Biochemist: The target is an acyl-CoA thioesterase from Cryomorphaceae, possibly one domain of it; such enzymes split acyl-CoA into a fatty acid and coenzyme A. The binder is a 91-residue minibinder. The sequences are these.
Target: MKKSYPIHIRYNDIDSMGHVNNAVYLSYFEQARIDHFSEHVGKDWDWQTEGTLLARNEVDYKVPILLNDKPRIEVWVSQMGTKSMDVSYRIVKDVKGEEVLCTTGKSIVVCFNYQTQKTIPVPVKWREIVEKEV
Starting design: GLSDIFFFFRERPLGRVEQEIARLADEHGLQLLHMRMEIDPDDLDIIHLYATVRSPKGHVANFHVTIDASGEIDAESLGKILEAFEDLARR

Predicted complex (target, then binder):
Amino acid sequence: MKKSYPIHIRYNDIDSMGHVNNAVYLSYFEQARIDHFSEHVGKDWDWQTEGTLLARNEVDYKVPILLNDKPRIEVWVSQMGTKSMDVSYRIVKDVKGEEVLCTTGKSIVVCFNYQTQKTIPVPVKWREIVEKEV
Amino acid sequence: GLSDIFFFFRERPLGRVEQEIARLADEHGLQLLHMRMEIDPDDLDIIHLYATVRSPKGHVANFHVTIDASGEIDAESLGKILEAFEDLARR
């Protein structure tokens, strides 16, 4: 269903205010998205012909993440279209045994063939993976 | 390899632009609340970036910039962002 991955904060992720740089959150989303789908499609998937185009990316910054935090990211497909998927994210951390919501986000990815430069339907294997998680 | 192709077709140009806007907001004491980017529905070479920031006095402002697919903001557009951030920070 929903997958959770640890986020490994790097020193280079930290801005001058001691917080994870706001742009870096998109990289966390990207890595979580890759990990989520790669577990099911395998590393030999042809992303050139059955790839994705990121049509929209949204981030809501709620609570900053600090260098010594141990955040994790939850990722799931929240909506499935004919040629697109909405991927949702939550970044959370535990503080004194309680979960704190740091960030929410959503990506809208359109399935795309980069060789033909045309959108394609969501590949059957991807659709099956998402439906199996419900 | 696969990672290079995936990185090339993903958020690489936007990450650089987003980092610059986030850095400028921090330098002016503005709090970044929300950031959204999306590809123009009519021209895949145009990317829209929207940002919501809050000034130290609590004023909230929304900004919109367009960038090409390479992730470059021209100097004039960058200058306009800097002026807007400086103005908002004074409020």
What does the site look like?

Structural biologist: First, every structure and every binding effect we discuss is computed, not measured. The site combines a target helix, with Ala23, Leu26, Glu30 and Arg33, and a strand running from Thr52 to Tyr61. The binder's strand 1 pairs with that strand: Leu33, Met35, Met37 and Ile39 bond through their backbones to the target's Tyr61, Val59, Asn57 and Ala55. The binder's helix 1 covers the target helix.

Biochemist: Take E11S + M35D + I39P + I67V. Glu11, on helix 1, has a salt bridge with the target's Arg33, a hydrogen bond to Asn57 and packing on Leu54, with Glu30 close by. Ile39 also packs on Leu53 and Ala55. Ile67 has no steady contact. What happens?

Structural biologist: The modelled interaction gets much weaker, so the starting design remains the best. The binder no longer has a position we can trust, which leaves no new contacts to read. Proline fits poorly in a paired strand, so I39P is a plausible culprit, but four substitutions arrive together and none can be singled out.

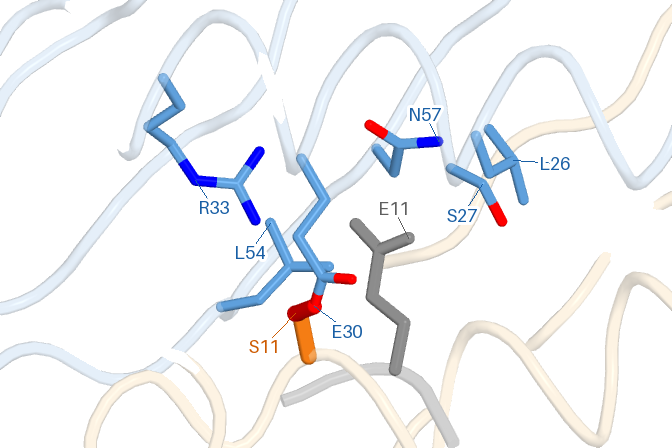
Close-up of E11S, with the target's Leu26, Ser27, Glu30, Arg33, Leu54 and Asn57; the old side chain is gray, the new one orange and the target blue. In every panel, a dashed line is a polar contact in that particular model; the discussion ignores those that don't recur across predictions.

Biochemist: What about D26S + H34Y? Asp26, on helix 1, sits near the target's Asp15, a like charge. His34, on strand 1, packs on Glu58 and hydrogen-bonds to Asp60 and the backbone of Val59.

Structural biologist: The modelled interaction stays about as strong, and neither substitution is kept. Ser26 has no steady contact. Tyr34 still packs on the target's Glu58 and now hydrogen-bonds to it, but loses the bonds to Val59 and Asp60. Those polar gains and losses may roughly cancel.

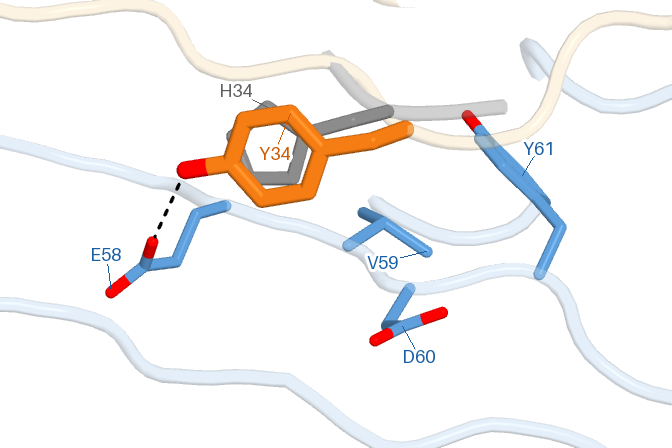
Close-up of H34Y, with the target's Glu58, Val59, Asp60 and Tyr61.

Biochemist: Now G15D + A22V + R36K, still on the starting design. Gly15 touches nothing steadily, Ala22 grazes the target's Asn21 and Asn22, and Arg36, on strand 1, packs on Arg56 and Glu58.

Structural biologist: Again the modelled interaction is roughly unchanged, and the best design so far stands. The binder's new Asp15 finds no steady partner, while Val22 packs on the target's Asn22 and Ala23. Lys36 keeps all of Arg36's contacts, presumably because it is also long and positive. Elsewhere, His34 gains contacts with Glu58 and Asp60, while Leu32 loses its packing on Asn22.

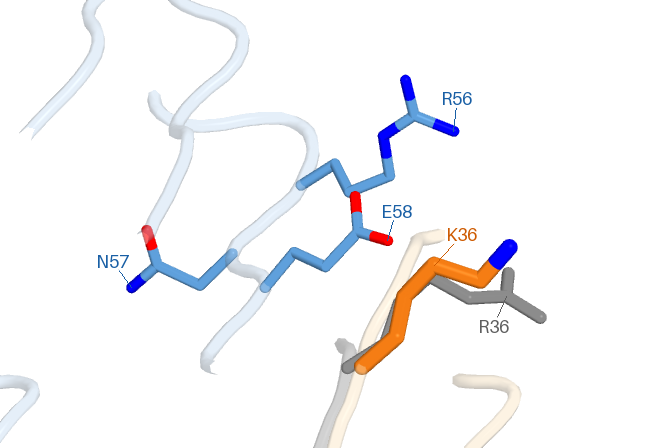
Close-up of R36K, with the target's Arg56, Asn57 and Glu58.

Biochemist: The following design has E11H + D26Q, so both helix 1 acids go at once.

Structural biologist: The modelled interaction gets stronger, and both substitutions are carried forward. The contacts don't explain it well. His11 has no steady contact, so the links to the target's Arg33, Asn57 and Leu54 are gone. Gln26 only grazes Asp15, Ser16 and Met17, and the whole binder shifts. Losing a negative charge beside Asp15 may help, but D26S did that too without a gain.

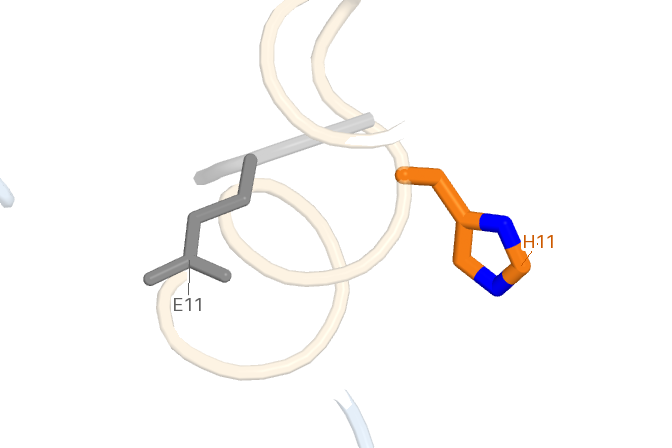
Close-up of E11H, the old binder laid onto the new pose, with no target residue close enough to be drawn.

Biochemist: On that new best design, consider R36K + E38L. Glu38, on strand 1, packs on the target's Arg56 and forms a salt bridge with it.

Structural biologist: The modelled interaction gets much weaker, with no dependable placement of the binder, so both are dropped. R36K was tolerated in an earlier design, which points suspicion at E38L: leucine has no charge to offer Arg56. That is an inference, since the pair was tested together.

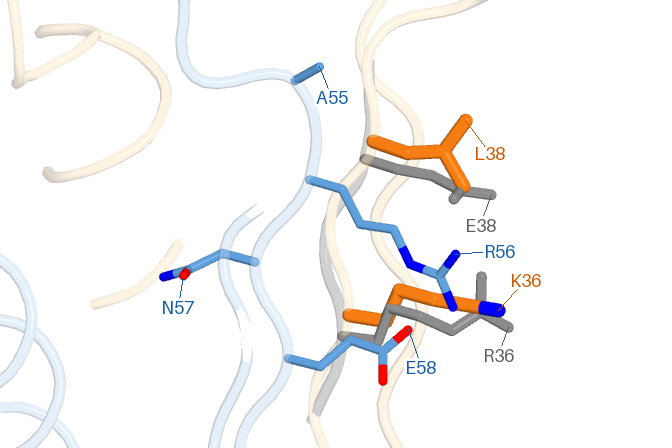
Close-up of R36K + E38L, with the target's Ala55, Arg56, Asn57 and Glu58.

Biochemist: Next, L2Y + F6D + R10Q + E18A, all on helix 1. Only Glu18 has a steady contact beforehand, packing on the target's Leu26.

Structural biologist: There is little change in the modelled interaction, and the best design so far keeps its place. Tyr2 now packs on the target's Trp47, Asp6 just reaches Thr52, and Gln10 has no steady contact. Ala18 packs on Ala23 instead of Leu26. The binder shifts, and Ile39 picks up packing on Leu53. Why these new contacts bring no net gain isn't clear from the model.

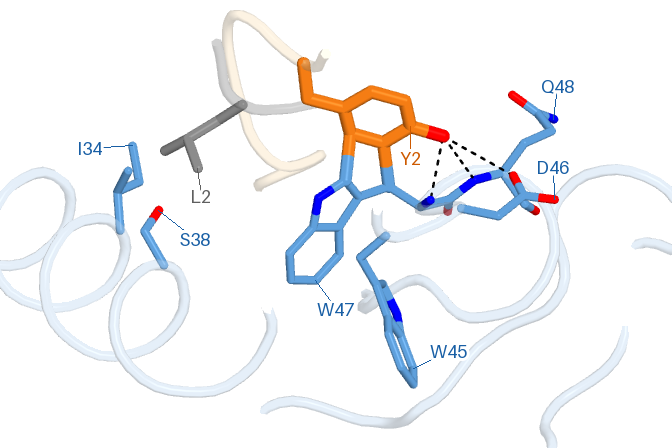
Close-up of L2Y, with the target's Ile34, Ser38, Trp45, Asp46, Trp47 and Gln48.

Biochemist: How does L2Q + I39W do? Leu2 has no steady contact, and Ile39 packs on the target's Ala55 while pairing with its backbone.

Structural biologist: The modelled interaction gets weaker, so neither stays. Gln2 merely brushes the target's Ser38. Trp39 keeps both contacts with Ala55 and even adds a hydrogen bond to the backbone of Leu54, so the contact list doesn't account for the loss. Tryptophan's bulk may carry a cost here, as the binder shifts.

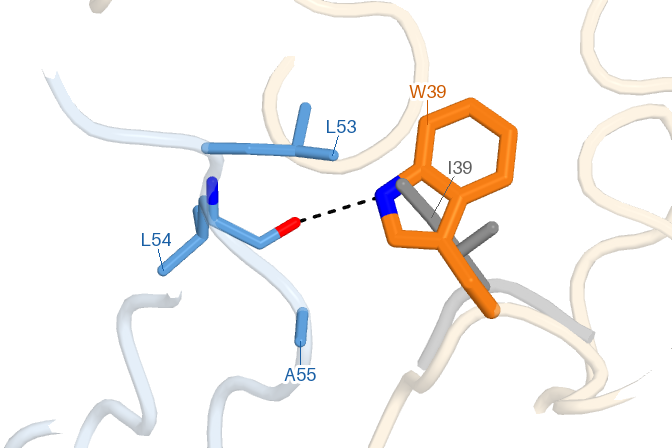
Close-up of I39W, with the target's Leu53, Leu54 and Ala55.

Biochemist: Then S3G + F9I + E18L, also on helix 1. Ser3 packs on the target's Trp47, Phe9 has no steady contact, and Glu18 packs on Leu26.

Structural biologist: The modelled interaction gets stronger, and all three are carried forward. Leu18 packs on both Ala23 and Leu26, a nonpolar side chain against nonpolar neighbors, which probably helps. Gly3 makes a backbone hydrogen bond to the target's Tyr114, and Ile9 still contacts nothing steadily. As the binder shifts, Phe6 reaches Tyr114 and Met35 packs on Leu26 and Val59, while Gln19 loses Ala23. The credit is shared.

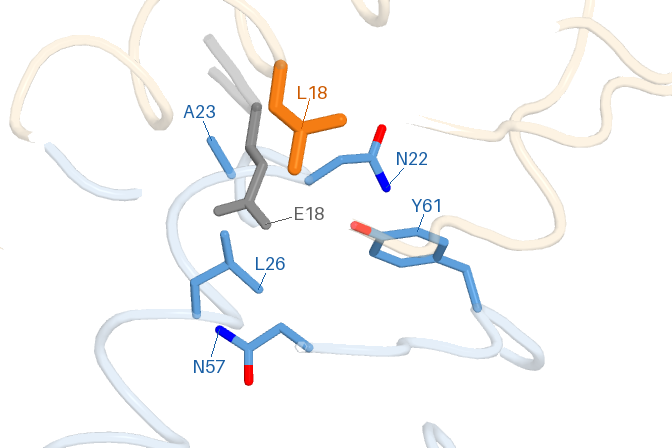
Close-up of E18L, with the target's Asn22, Ala23, Leu26, Asn57 and Tyr61.

Biochemist: Onto that comes G15V + Q19A + H34R + D68A. Gly15 grazes the target's Ala23, Gln19 packs on Asn21, His34 hydrogen-bonds to Asp60 and the Val59 backbone, and Asp68 has no steady contact.

Structural biologist: This design, too, has a stronger modelled interaction, and its four substitutions are kept. Arg34 forms salt bridges with the target's Glu58 and Asp60, where a positive charge plausibly suits two acids. Val15 packs on Ala23 and Leu26. Ala19 has only light contact with Asn21 and Ala23, and Ala68 has none. Phe6 lets go of Tyr114. No single substitution can claim the gain.

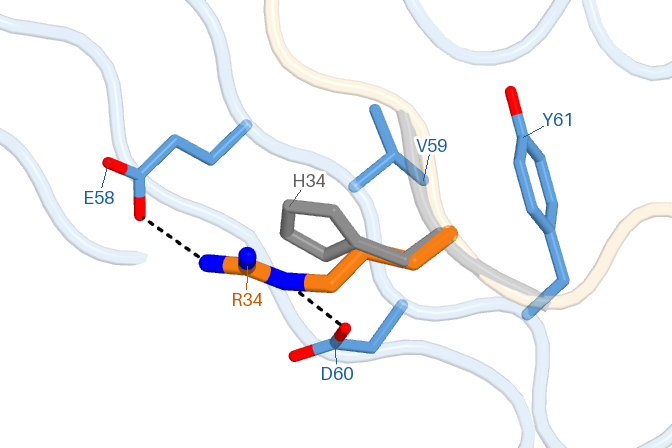
Close-up of H34R, with the target's Glu58, Val59, Asp60 and Tyr61.

Biochemist: What do F7H + L18R + A22I + E38V do? Phe7 has no steady contact, Leu18 packs on the target's Ala23 and Leu26, Ala22 on Asn22, and Glu38 holds Arg56.

Structural biologist: The modelled interaction gets much weaker and the binder's placement becomes unreliable, so all four are dropped. A charged arginine is a poor match for Ala23 and Leu26, and valine can't replace the salt bridge to Arg56. Either could contribute, but the design doesn't separate them.

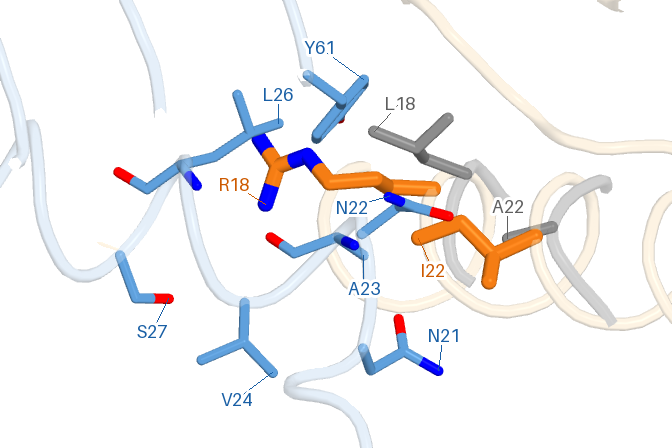
Close-up of L18R + A22I, the variant laid onto the earlier pose, with the target's Asn21, Asn22, Ala23, Val24, Leu26, Ser27 and Tyr61.

Biochemist: Consider M35N + S77E. Met35 packs on the target's Leu26 and Val59 and pairs with Val59; Ser77, on helix 2, has no steady contact.

Structural biologist: The modelled interaction holds about level, and the best design so far is unchanged. Asn35 keeps the pairing and packing with Val59, gives up Leu26 and gains a hydrogen bond to Tyr61. Glu77 still touches nothing steadily. Arg10 and Leu44 now pack on the target's Leu53, but Arg34 loses its salt bridge with Glu58. Gains and losses may balance.

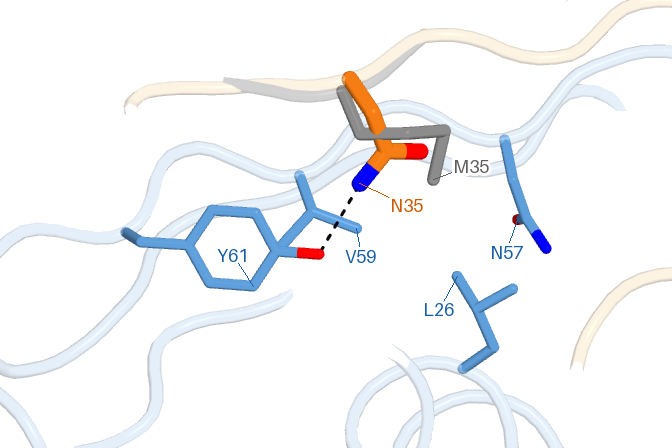
Close-up of M35N, with the target's Leu26, Asn57, Val59 and Tyr61.

Biochemist: And F6V + L18R + Q26R + R36F? Phe6 grazes the target's Tyr114, Leu18 packs on Ala23 and Leu26, Gln26 hydrogen-bonds to Ser16 and packs on Met17, and Arg36 lies along Arg56 and Glu58.

Structural biologist: Here the modelled interaction gets much weaker, again without a trustworthy position, and nothing is kept. L18R places a charge against the nonpolar Ala23 and Leu26, as it did in an earlier design that also failed in the model. That makes it a suspect, not a proven cause, because three other substitutions come with it.

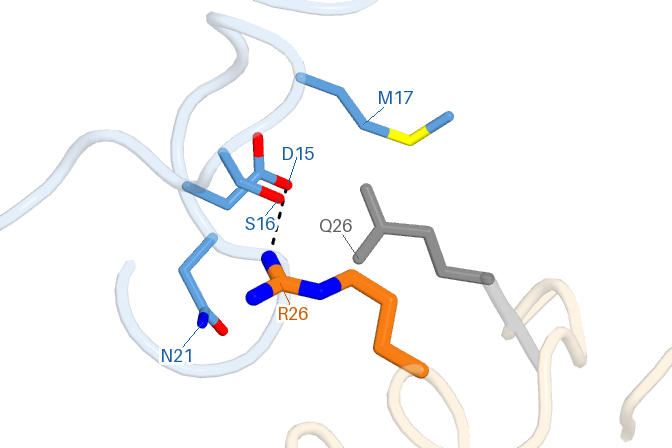
Close-up of Q26R, with the target's Asp15, Ser16, Met17 and Asn21.

Biochemist: Next is M37I + E38A, neighbors on strand 1. Met37 pairs with the backbone of the target's Asn57, and Glu38 has its salt bridge with Arg56.

Structural biologist: The modelled interaction gets weaker, and both are dropped. Ile37 keeps the backbone pairing. Ala38 is left with only slight contact with Ala55 and Arg56, so the lost salt bridge is the likelier reason, though M37I isn't ruled out.

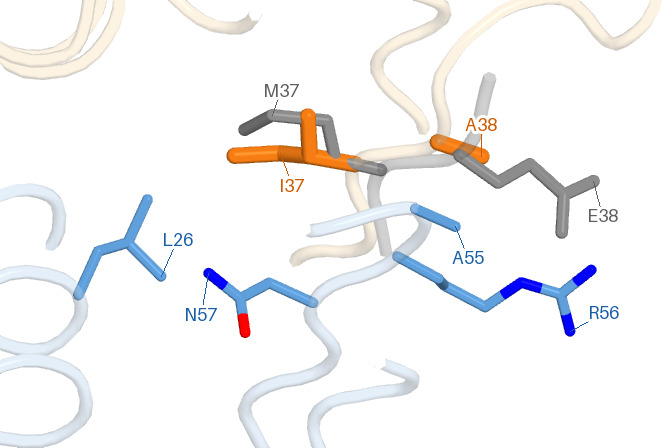
Close-up of M37I + E38A, with the target's Leu26, Ala55, Arg56 and Asn57.

Biochemist: How about F8M + E38Q? Phe8, on helix 1, lightly touches the target's Glu30 and Tyr114.

Structural biologist: The modelled interaction is about as strong as before, so the best design so far remains. Gln38 loses the salt bridge but still packs on Arg56. Met8 packs on Glu30 and makes a backbone hydrogen bond to it, and Phe6 regains Tyr114. Those gains may offset the lost charge pairing.

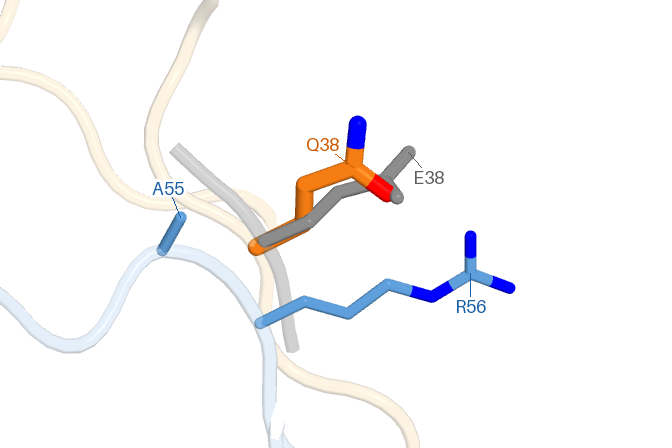
Close-up of E38Q, with the target's Ala55 and Arg56.

Biochemist: Now L14A + M35S. Leu14, on helix 1, has no steady contact; Met35 still packs on the target's Leu26 and Val59.

Structural biologist: The modelled interaction gets stronger, and both substitutions are carried forward. Ser35 keeps its pairing with Val59 and swaps the old packing for a hydrogen bond and packing on Tyr61. Arg34 loses its salt bridge with Glu58. Asn35 also bonded to Tyr61 without a gain, so that bond alone doesn't explain the result. Ala14 has no steady contact either.

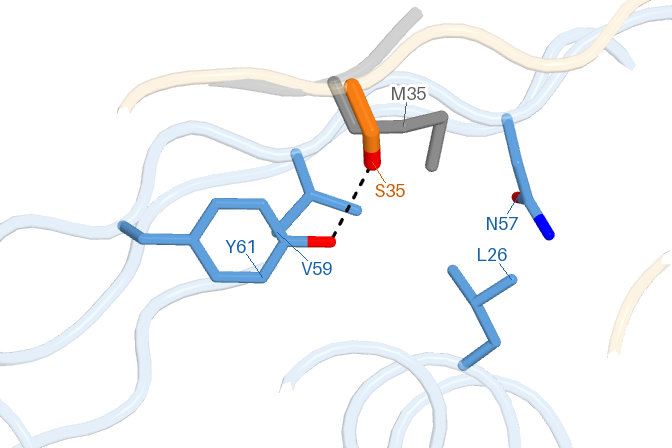
Close-up of M35S, with the target's Leu26, Asn57, Val59 and Tyr61.

Biochemist: On top of those, L32M + S55N. Leu32, on strand 1, packs on the target's Asn22 and Tyr61, while Ser55, on strand 2, has no steady contact.

Structural biologist: Once more the modelled interaction gets stronger, and both are kept. Met32 packs on the same two residues, Asn55 still touches nothing steadily, and Leu18 loses its packing on Leu26. The contacts don't show where the gain comes from.

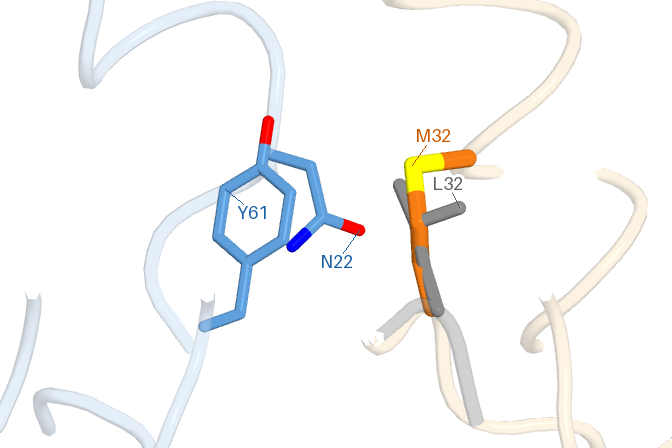
Close-up of L32M, with the target's Asn22 and Tyr61.

Biochemist: Then L2R + F8Y + R34H. Leu2 packs on the target's Trp47, Phe8 on Glu30, and Arg34 packs on Asp60 and forms a salt bridge with it.

Structural biologist: The modelled interaction comes out about even, and none of the three is adopted. Arg2 loses Trp47, and Tyr8 moves to faint contact with Leu53 and Leu54. His34 hydrogen-bonds to Asp60 and the Val59 backbone, so it keeps a polar link to Asp60, which may be why little changes.

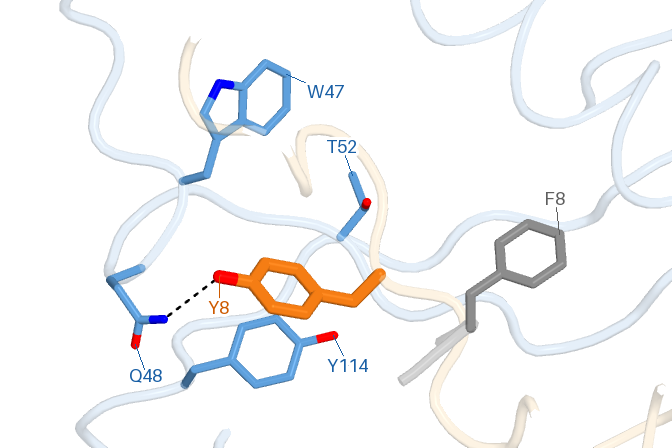
Close-up of F8Y, the old binder laid onto the new pose, with the target's Trp47, Gln48, Thr52 and Tyr114.

Biochemist: Which design is the overall best?

Structural biologist: The one that added L32M + S55N. It also carries E11H, D26Q, S3G, F9I, E18L, G15V, Q19A, H34R, D68A, L14A and M35S, and its modelled interaction is much stronger than the starting design's.
Final design: GLGDIFFFIRHRPAVRVLAEIARLAQEHGLQMLRSRMEIDPDDLDIIHLYATVRNPKGHVANFHVTIAASGEIDAESLGKILEAFEDLARR

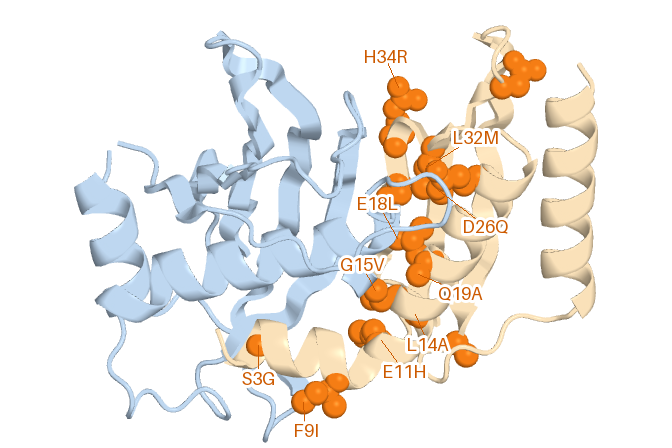
The whole final complex, target pale blue and binder pale orange, with the side chains that differ from the start as orange spheres.

Biochemist: So what does this target want from a binder?

Structural biologist: The predictions favor a strand paired with the target's Ala55 to Tyr61 and a helix with a nonpolar face.

On the helix, position 18 should be nonpolar, ideally leucine, facing Ala23 and Leu26; arginine there appears in two designs that collapse in the model. Valine at 15 suits the same patch. At 26, neutral glutamine beside Asp15 is in the best design, though serine brought no gain.

On the strand, position 38 should reach Arg56. Glutamate is the safest choice and glutamine seems tolerable, but alanine, valine and leucine all come with losses. Position 36 favors a long, positive side chain along Glu58. Position 34 should offer polar contact to Asp60; arginine is in the best design, but histidine does about as well. Small, polar serine at 35 looks good beside Tyr61. At 39, keep isoleucine: proline and tryptophan both appear in weaker designs. Most of these substitutions were tested in groups, so each lesson is a lead, not a proof.